# Reading the interface of a minibinder for a Halovivax DUF7344 protein

The target is a DUF7344 domain-containing protein from Halovivax, and the sequence used may be just one domain of it.

Target sequence: MSEEPVTIGTILDLCRDQYCRIAIRTLAEEQRSMTIDELSKVIFRDIYQTPITEASEDVLTDIRTSLYHAHLPKLAAKGHVTYDAERQLVEPTEQLTGVHSTLSTFLAGDSPAGIAD

The binder is a helical minibinder of 64 residues.

Starting design: SEEYREARRLRDYYARRLARAERKAARGPLSGEEEMEYIRLRSQFRSWAEFYQAAIRYEEREAQ

Folding the sequences together gives this model.
Amino acid sequence: MSEEPVTIGTILDLCRDQYCRIAIRTLAEEQRSMTIDELSKVIFRDIYQTPITEASEDVLTDIRTSLYHAHLPKLAAKGHVTYDAERQLVEPTEQLTGVHSTLSTFLAGDSPAGIAD
Amino acid sequence: SEEYREARRLRDYYARRLARAERKAARGPLSGEEEMEYIRLRSQFRSWAEFYQAAIRYEEREAQ
Repeated sequence: MSEEPVTIGTILDLCRDQYCRIAIRTLAEEQRSMTIDELSKVIFRDIYQTPITEASEDVLTDIRTSLYHAHLPKLAAKGHVTYDAERQLVEPTEQLTGVHSTLSTFLAGDSPAGIAD
Repeated sequence: SEEYREARRLRDYYARRLARAERKAARGPLSGEEEMEYIRLRSQFRSWAEFYQAAIRYEEREAQ
């Protein structure tokens, strides 16, 4: 899947899973390598907006497991990230930046409340 | 279009799950795990509702 234009349908397919959606945003905005552990903590805080506690360890494990087994392999196969499984490092590609940019434009152009405070 | 329907389907899916969680919360205190799941469902519902509204506006512009 090396298509130049990013469609809304492509974005829906990638963003259907909440963890995957936040991962795409985070990597596209940070523009650097991140570990799975670091990425998992960012995802957790984005969803729950609470301190990490003992009760949150199961959720963090679920996020890490989903990223490792499902989302990062999928993103890597589509060319959106490069993923070093041995080091558990993820790096965004330019294709990922395009996906994020298209989503942001779509939401901003048609949803002022979603963008504005 | 297909994007419109898919977004609506996902919003409705999470709305139903959120409603079920809300009914459970009304009957008594939620466990820590149930609270975490409730928060996750609310976040999912909000995200798909936003996407659906954007999709509706996009479809309206295409129809003009």

The target's site includes helical residues such as I8, I11, L12, Q18, R21, F44, Y48, F106 and L107, along with loop residues C15, R16 and G109 to S111. The binder meets it mostly through helix 2. All structures and binding changes here are computed predictions, and none is confirmed by measurement.

Each design makes one replacement in the current lead, initially the starting design, and is compared with it. A replacement is carried forward only where stated.

## Helix 2 opposite target F106 and the D110 loop

Is A55E expected to enhance or reduce affinity?

Result: It is expected to reduce it. Binder A55 only grazes target F106, and with glutamate the complex cannot be placed reliably. A larger, charged side chain probably sits poorly beside that aromatic ring.

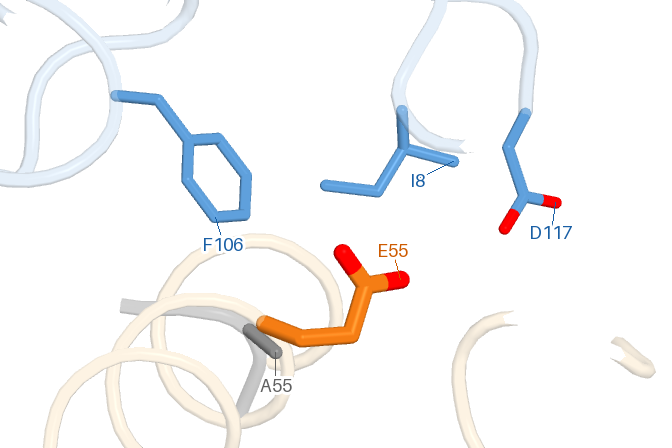
A55E near target I8, F106 and D117, with the old side chain in gray, the new one in orange and target residues in blue. These views use one predicted model apiece and draw its polar contacts as dashes; some don't hold up in repeat predictions, and the text doesn't count them.

Does F51K push the binder's predicted affinity up or down?

Result: Down, by a wide margin. Binder F51 nestles among target I8, I11, L12, L103 and F106, while the lysine design has no dependable binding arrangement. The likely cost is trading a nonpolar ring for a charge in a hydrophobic patch.

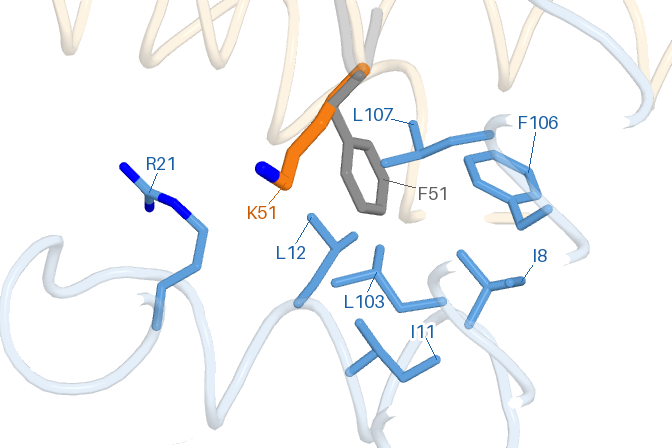
F51K laid onto the earlier design's pose, with target I8, I11, L12, L103 and F106 among the residues shown.

What does A54P do to modelled affinity for the target?

Result: It reduces it. Binder A54 rests against target F106 and L107, and with proline the binder's position becomes uncertain. Proline lacks the backbone NH that a helix needs, so it may distort helix 2 at the contact surface.

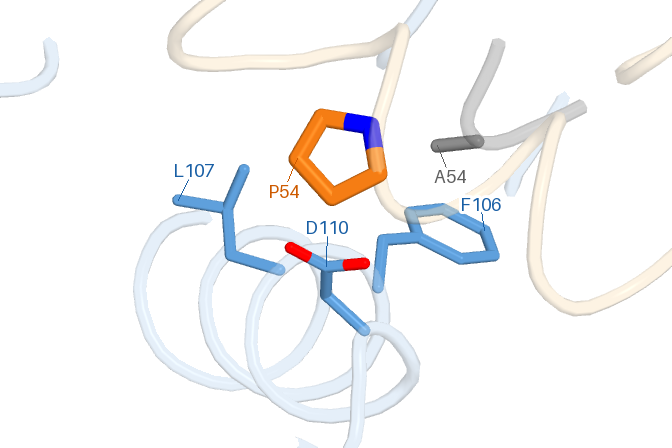
A54P with target F106, L107 and D110.

What consequence does R61N have for predicted binding?

Result: Essentially none. Binder R61 forms a salt bridge with target D110 and a hydrogen bond to the G109 backbone, and the shorter, neutral asparagine keeps neither. Binder R57 moves against G109, while F51 loses target I8 and L103. The arginine's polar contacts seem dispensable here, perhaps because water competes for them.

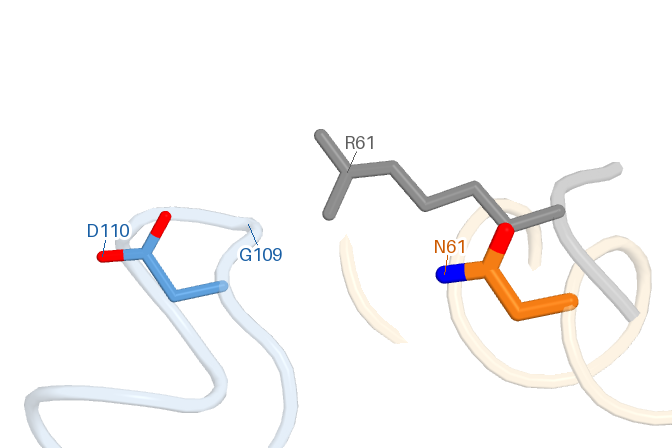
R61N with target G109 and D110.

Is F51R expected to be affinity-enhancing or affinity-reducing?

Result: It is expected to be strongly reducing. The hydrophobic contacts of binder F51 give way to an unresolved binding arrangement. As with lysine, a long, positively charged side chain appears ill suited to the surface around target L12 and F106.

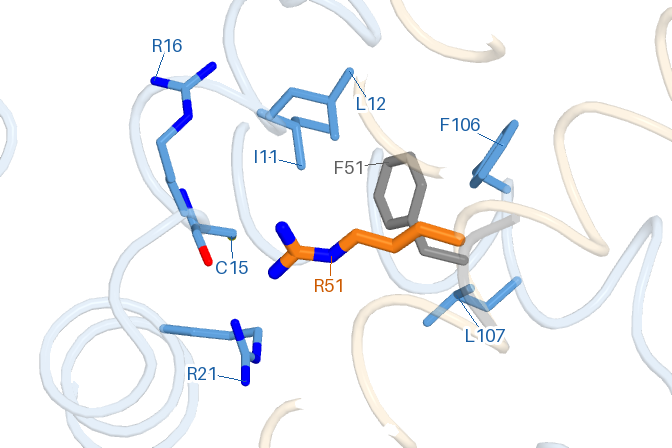
F51R laid onto the earlier design's pose, with target I11, L12, R21, F106 and L107 among the residues shown.

Which way does R57Y push predicted affinity?

Result: Down. Binder R57 has no persistent contact with the target in the current lead, yet tyrosine leaves the complex poorly defined. The contacts do not explain this loss.

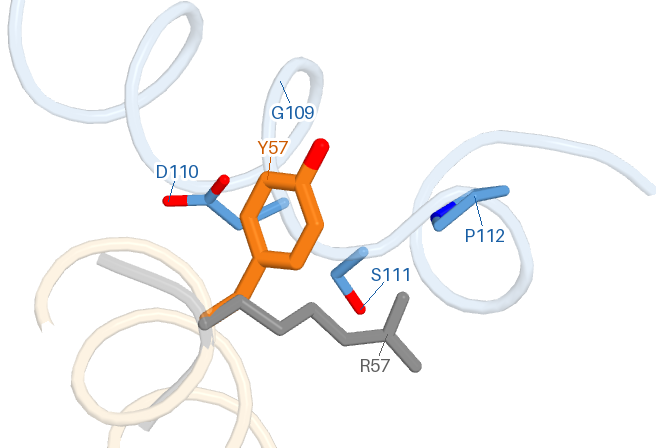
R57Y laid onto the earlier design's pose, with target G109, D110, S111 and P112.

## The faces toward target Y48, L12 and R21

What does R40Q do to computed affinity?

Result: It leaves it about the same. Binder R40 lies against target I47 and Y48. Glutamine keeps Y48, gives up I47 and adds a hydrogen bond to target Y19. The exchange appears even, so a positive charge seems unnecessary here.

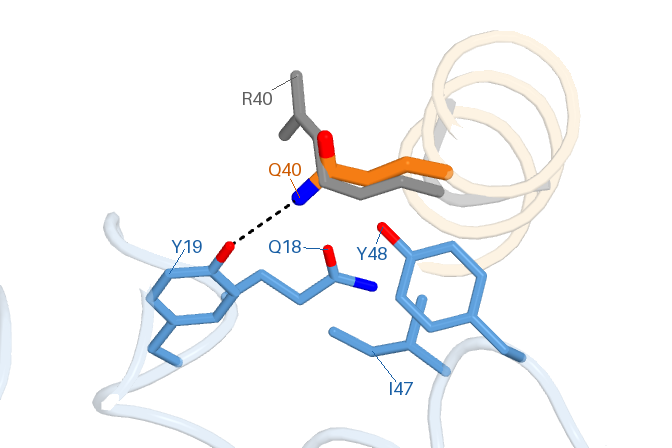
R40Q with target Q18, Y19, I47 and Y48.

What consequence does E3D have for modelled binding?

Result: Binding is practically unchanged. Binder E3, in helix 1, touches target I8, G9 and L12. The shorter aspartate misses L12 but hydrogen-bonds to the G9 backbone, and binder F51 loses target I8. These small shifts may cancel out.

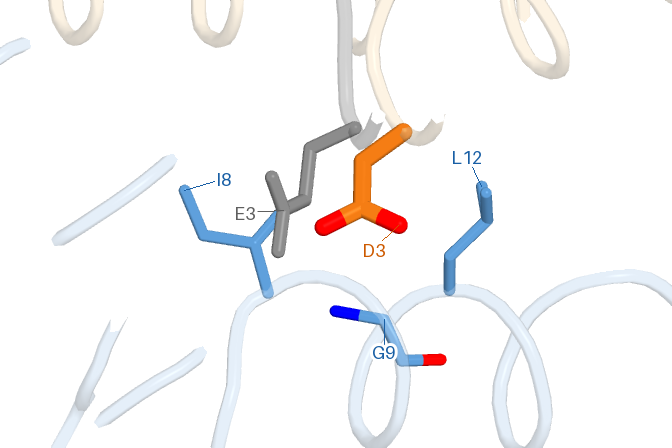
E3D with target I8, G9 and L12.

Is Q44E expected to enhance or reduce affinity?

Result: It is expected to enhance it. Binder Q44 leans on target Q18 and hydrogen-bonds to R21. Glutamate keeps the Q18 contact and turns the hydrogen bond into a salt bridge, although binder W48 loses target C15. Adding a complementary charge at the same reach plausibly explains the gain. The Q44E design becomes the current lead.

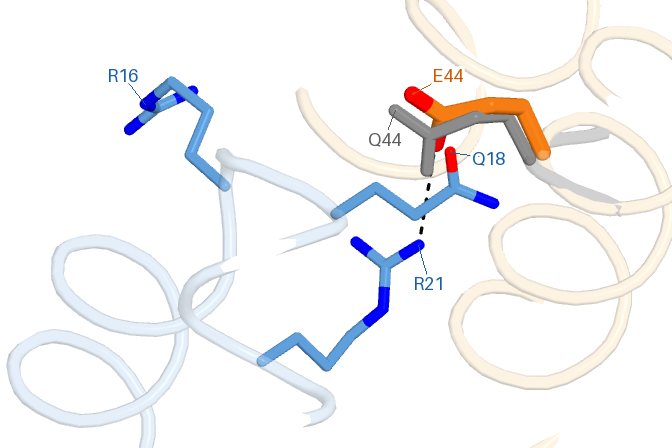
Q44E with target R16, Q18 and R21.

Does E44D move predicted affinity up or down?

Result: Sharply down. Aspartate keeps the charge of binder E44 but is one carbon shorter, and no reliable complex emerges. It may be unable to reach target R21 while resting on Q18, which suggests that length matters as well as charge.

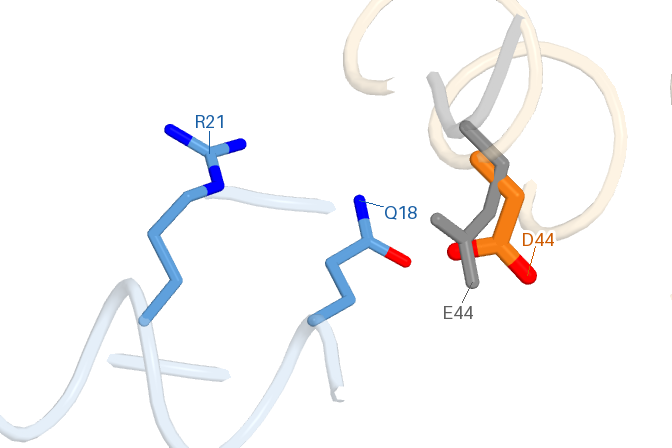
E44D with target Q18 and R21.

What does W48N do to modelled affinity for the target?

Result: It raises it greatly. Binder W48 lies on target L12 and R16, whereas the much smaller asparagine hydrogen-bonds to target R21. Binder S47 gains contact with Q18 and a backbone hydrogen bond to R21, and F51 gains target I11. Binder E6 loses its salt bridge to target R16, M36 loses target V59, and R40 loses target I47.

Removing the bulky ring may let helix 2 settle differently, with a polar group well placed for R21. This design, carrying Q44E + W48N, becomes the current lead.

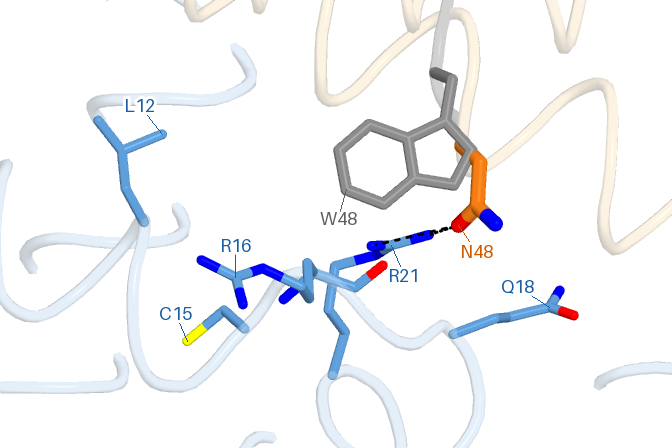
W48N with target L12, C15, R16, Q18 and R21.

What consequence does E44L have for predicted binding?

Result: Binding becomes much weaker. In the current lead, binder E44 only brushes target Q18 and no longer shows a steady salt bridge. Leucine sits more firmly on Q18, and binder E3, Y4 and E6 gain contacts with target L12 or R16, but binder N48 loses its hydrogen bond to R21. A nonpolar side chain here may unsettle the polar network around that arginine.

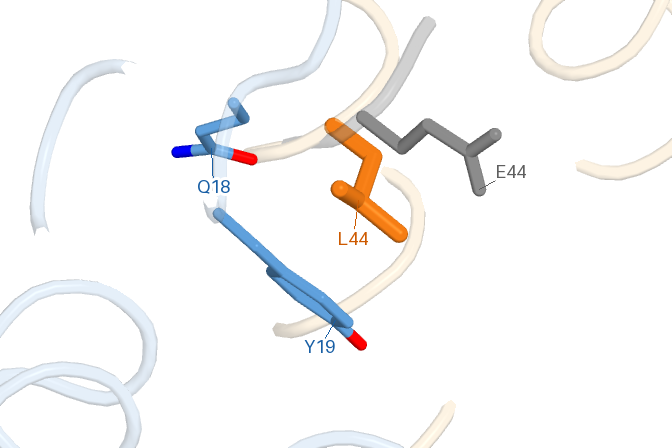
E44L with target Q18 and Y19.

Is N48S expected to be affinity-enhancing or affinity-reducing?

Result: It is expected to be strongly reducing. Serine holds no lasting contact where binder N48 hydrogen-bonds to target R21, and F51 loses target I11 and R21. New contacts, including a salt bridge from binder E50 to R21, do not compensate. Being smaller than tryptophan is apparently not enough, and the reach of asparagine's amide probably matters.

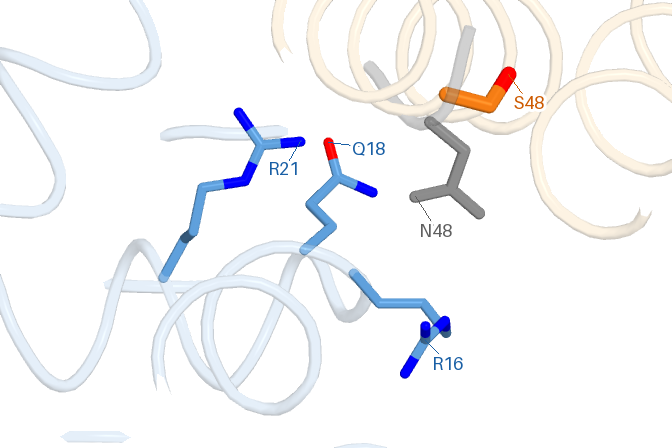
N48S with target R16, Q18 and R21.

## Helix 1 and the length of helix 2

Which way does D12S push predicted affinity?

Result: Far down. Neither aspartate nor serine at binder position 12, in helix 1, steadily touches the target. Binder E3 gains target L12, and binder E33 comes near the like-charged target D58. That repulsion may contribute, but the contacts do not clearly account for so large a drop.

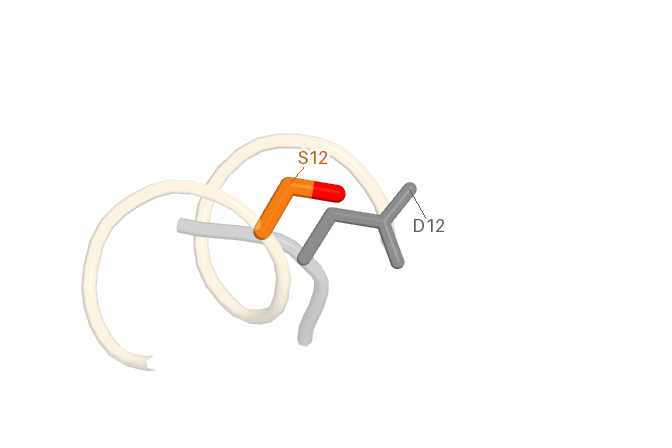
D12S with the old binder laid onto the new pose and no target residue near enough to be drawn.

What does R40M do to computed affinity?

Result: It reduces it greatly. Methionine lies on target Y48 just as binder R40 does. Farther along the helix, binder A54 and R57 lose their hold on target L107, while E44 gains a backbone hydrogen bond to target Q18 and Y58 meets F106. Since glutamine is tolerated in the starting design, this position may prefer a polar tip, though the local contacts do not show why.

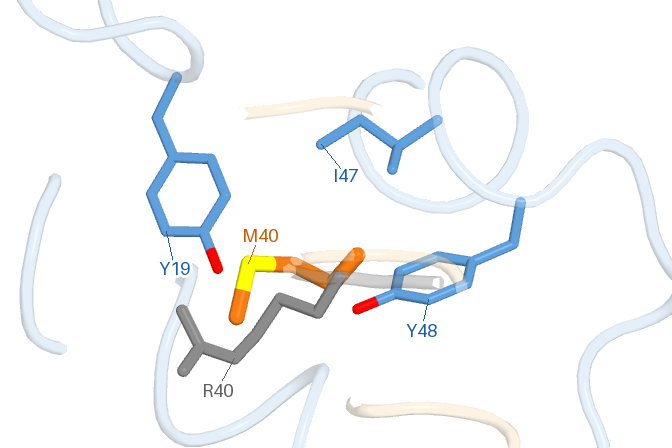
R40M with target Y19, I47 and Y48.

What consequence does F51L have for modelled binding?

Result: Binding becomes much weaker. In the current lead, binder F51 spans target I11, L12, C15, R16, R21, F106 and L107. Leucine retains only L12, C15 and R16, and the hydrogen bond from binder N48 to R21 disappears, despite added contacts from binder E3, L10 and M36. Leucine is hydrophobic but probably too small to fill the pocket.

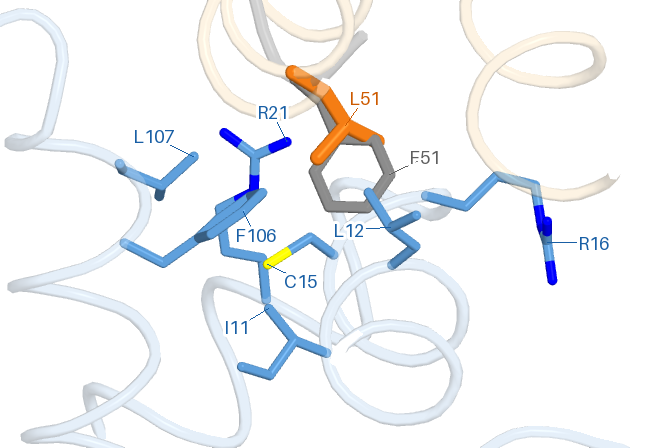
F51L with target I11, L12, C15, R16, R21, F106 and L107.

Is Y52D expected to enhance or reduce affinity?

Result: It is expected to reduce it greatly. Binder Y52 only skims target R16, and aspartate forms no stable contact despite its opposite charge. Binder S47 loses its backbone hydrogen bond to target R21, while R61 gains a hydrogen bond to target S111. Tyrosine may support the binder's own fold, but the contacts leave the size of the loss unexplained.

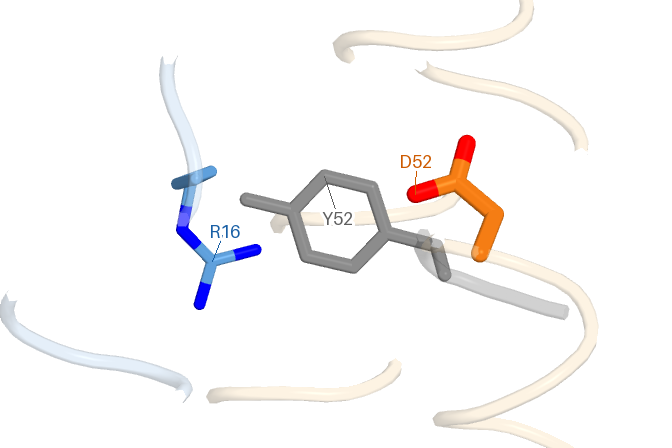
Y52D with target R16.

Does F51Y push predicted affinity up or down?

Result: Down, though less severely than leucine. Tyrosine keeps target L12, C15, R16, R21 and F106 and hydrogen-bonds to the L12 backbone, but misses I11 and L107. Binder Y58 gains target F106, and S47 loses its backbone hydrogen bond to R21. The ring seems to preserve much of the fit, while the hydroxyl may shift it within the pocket.

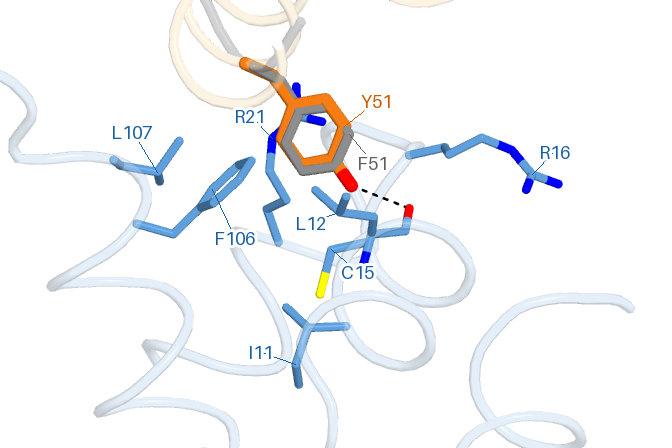
F51Y with target I11, L12, C15, R16, R21, F106 and L107.

## What the target wants from a binder

The best design overall carries Q44E + W48N. It is predicted to bind far better than the starting design, and its interface is modelled with confidence.

Final design: SEEYREARRLRDYYARRLARAERKAARGPLSGEEEMEYIRLRSEFRSNAEFYQAAIRYEEREAQ

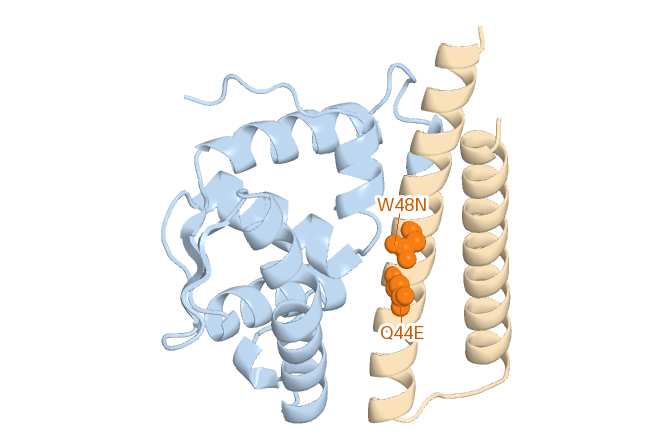
The whole final complex, with the target in pale blue, the binder in pale orange and side chains that differ from the start as orange spheres.

The predictions favor phenylalanine at binder position 51, filling the pocket around target I11, L12, F106 and L107. Lysine, arginine and leucine fare far worse, and even tyrosine falls short. Nearby, they favor alanine at binder positions 54 and 55 against target F106, over proline and glutamate respectively.

Around target Q18 and R21, they favor polar side chains of the proper length: asparagine at binder position 48, which hydrogen-bonds to R21, and glutamate at 44. Binder S43 and S47 complete this network. Tryptophan or serine at 48, and aspartate or leucine at 44, are best avoided.

Binder M36, I39 and R40 cover target Y48, with arginine favored over methionine at 40. The starting design tolerates R40Q, E3D and R61N without gaining from them. The predictions also favor keeping binder D12, Y52 and R57, whose replacements lower modelled affinity even though these residues have little or no target contact in the designs being changed.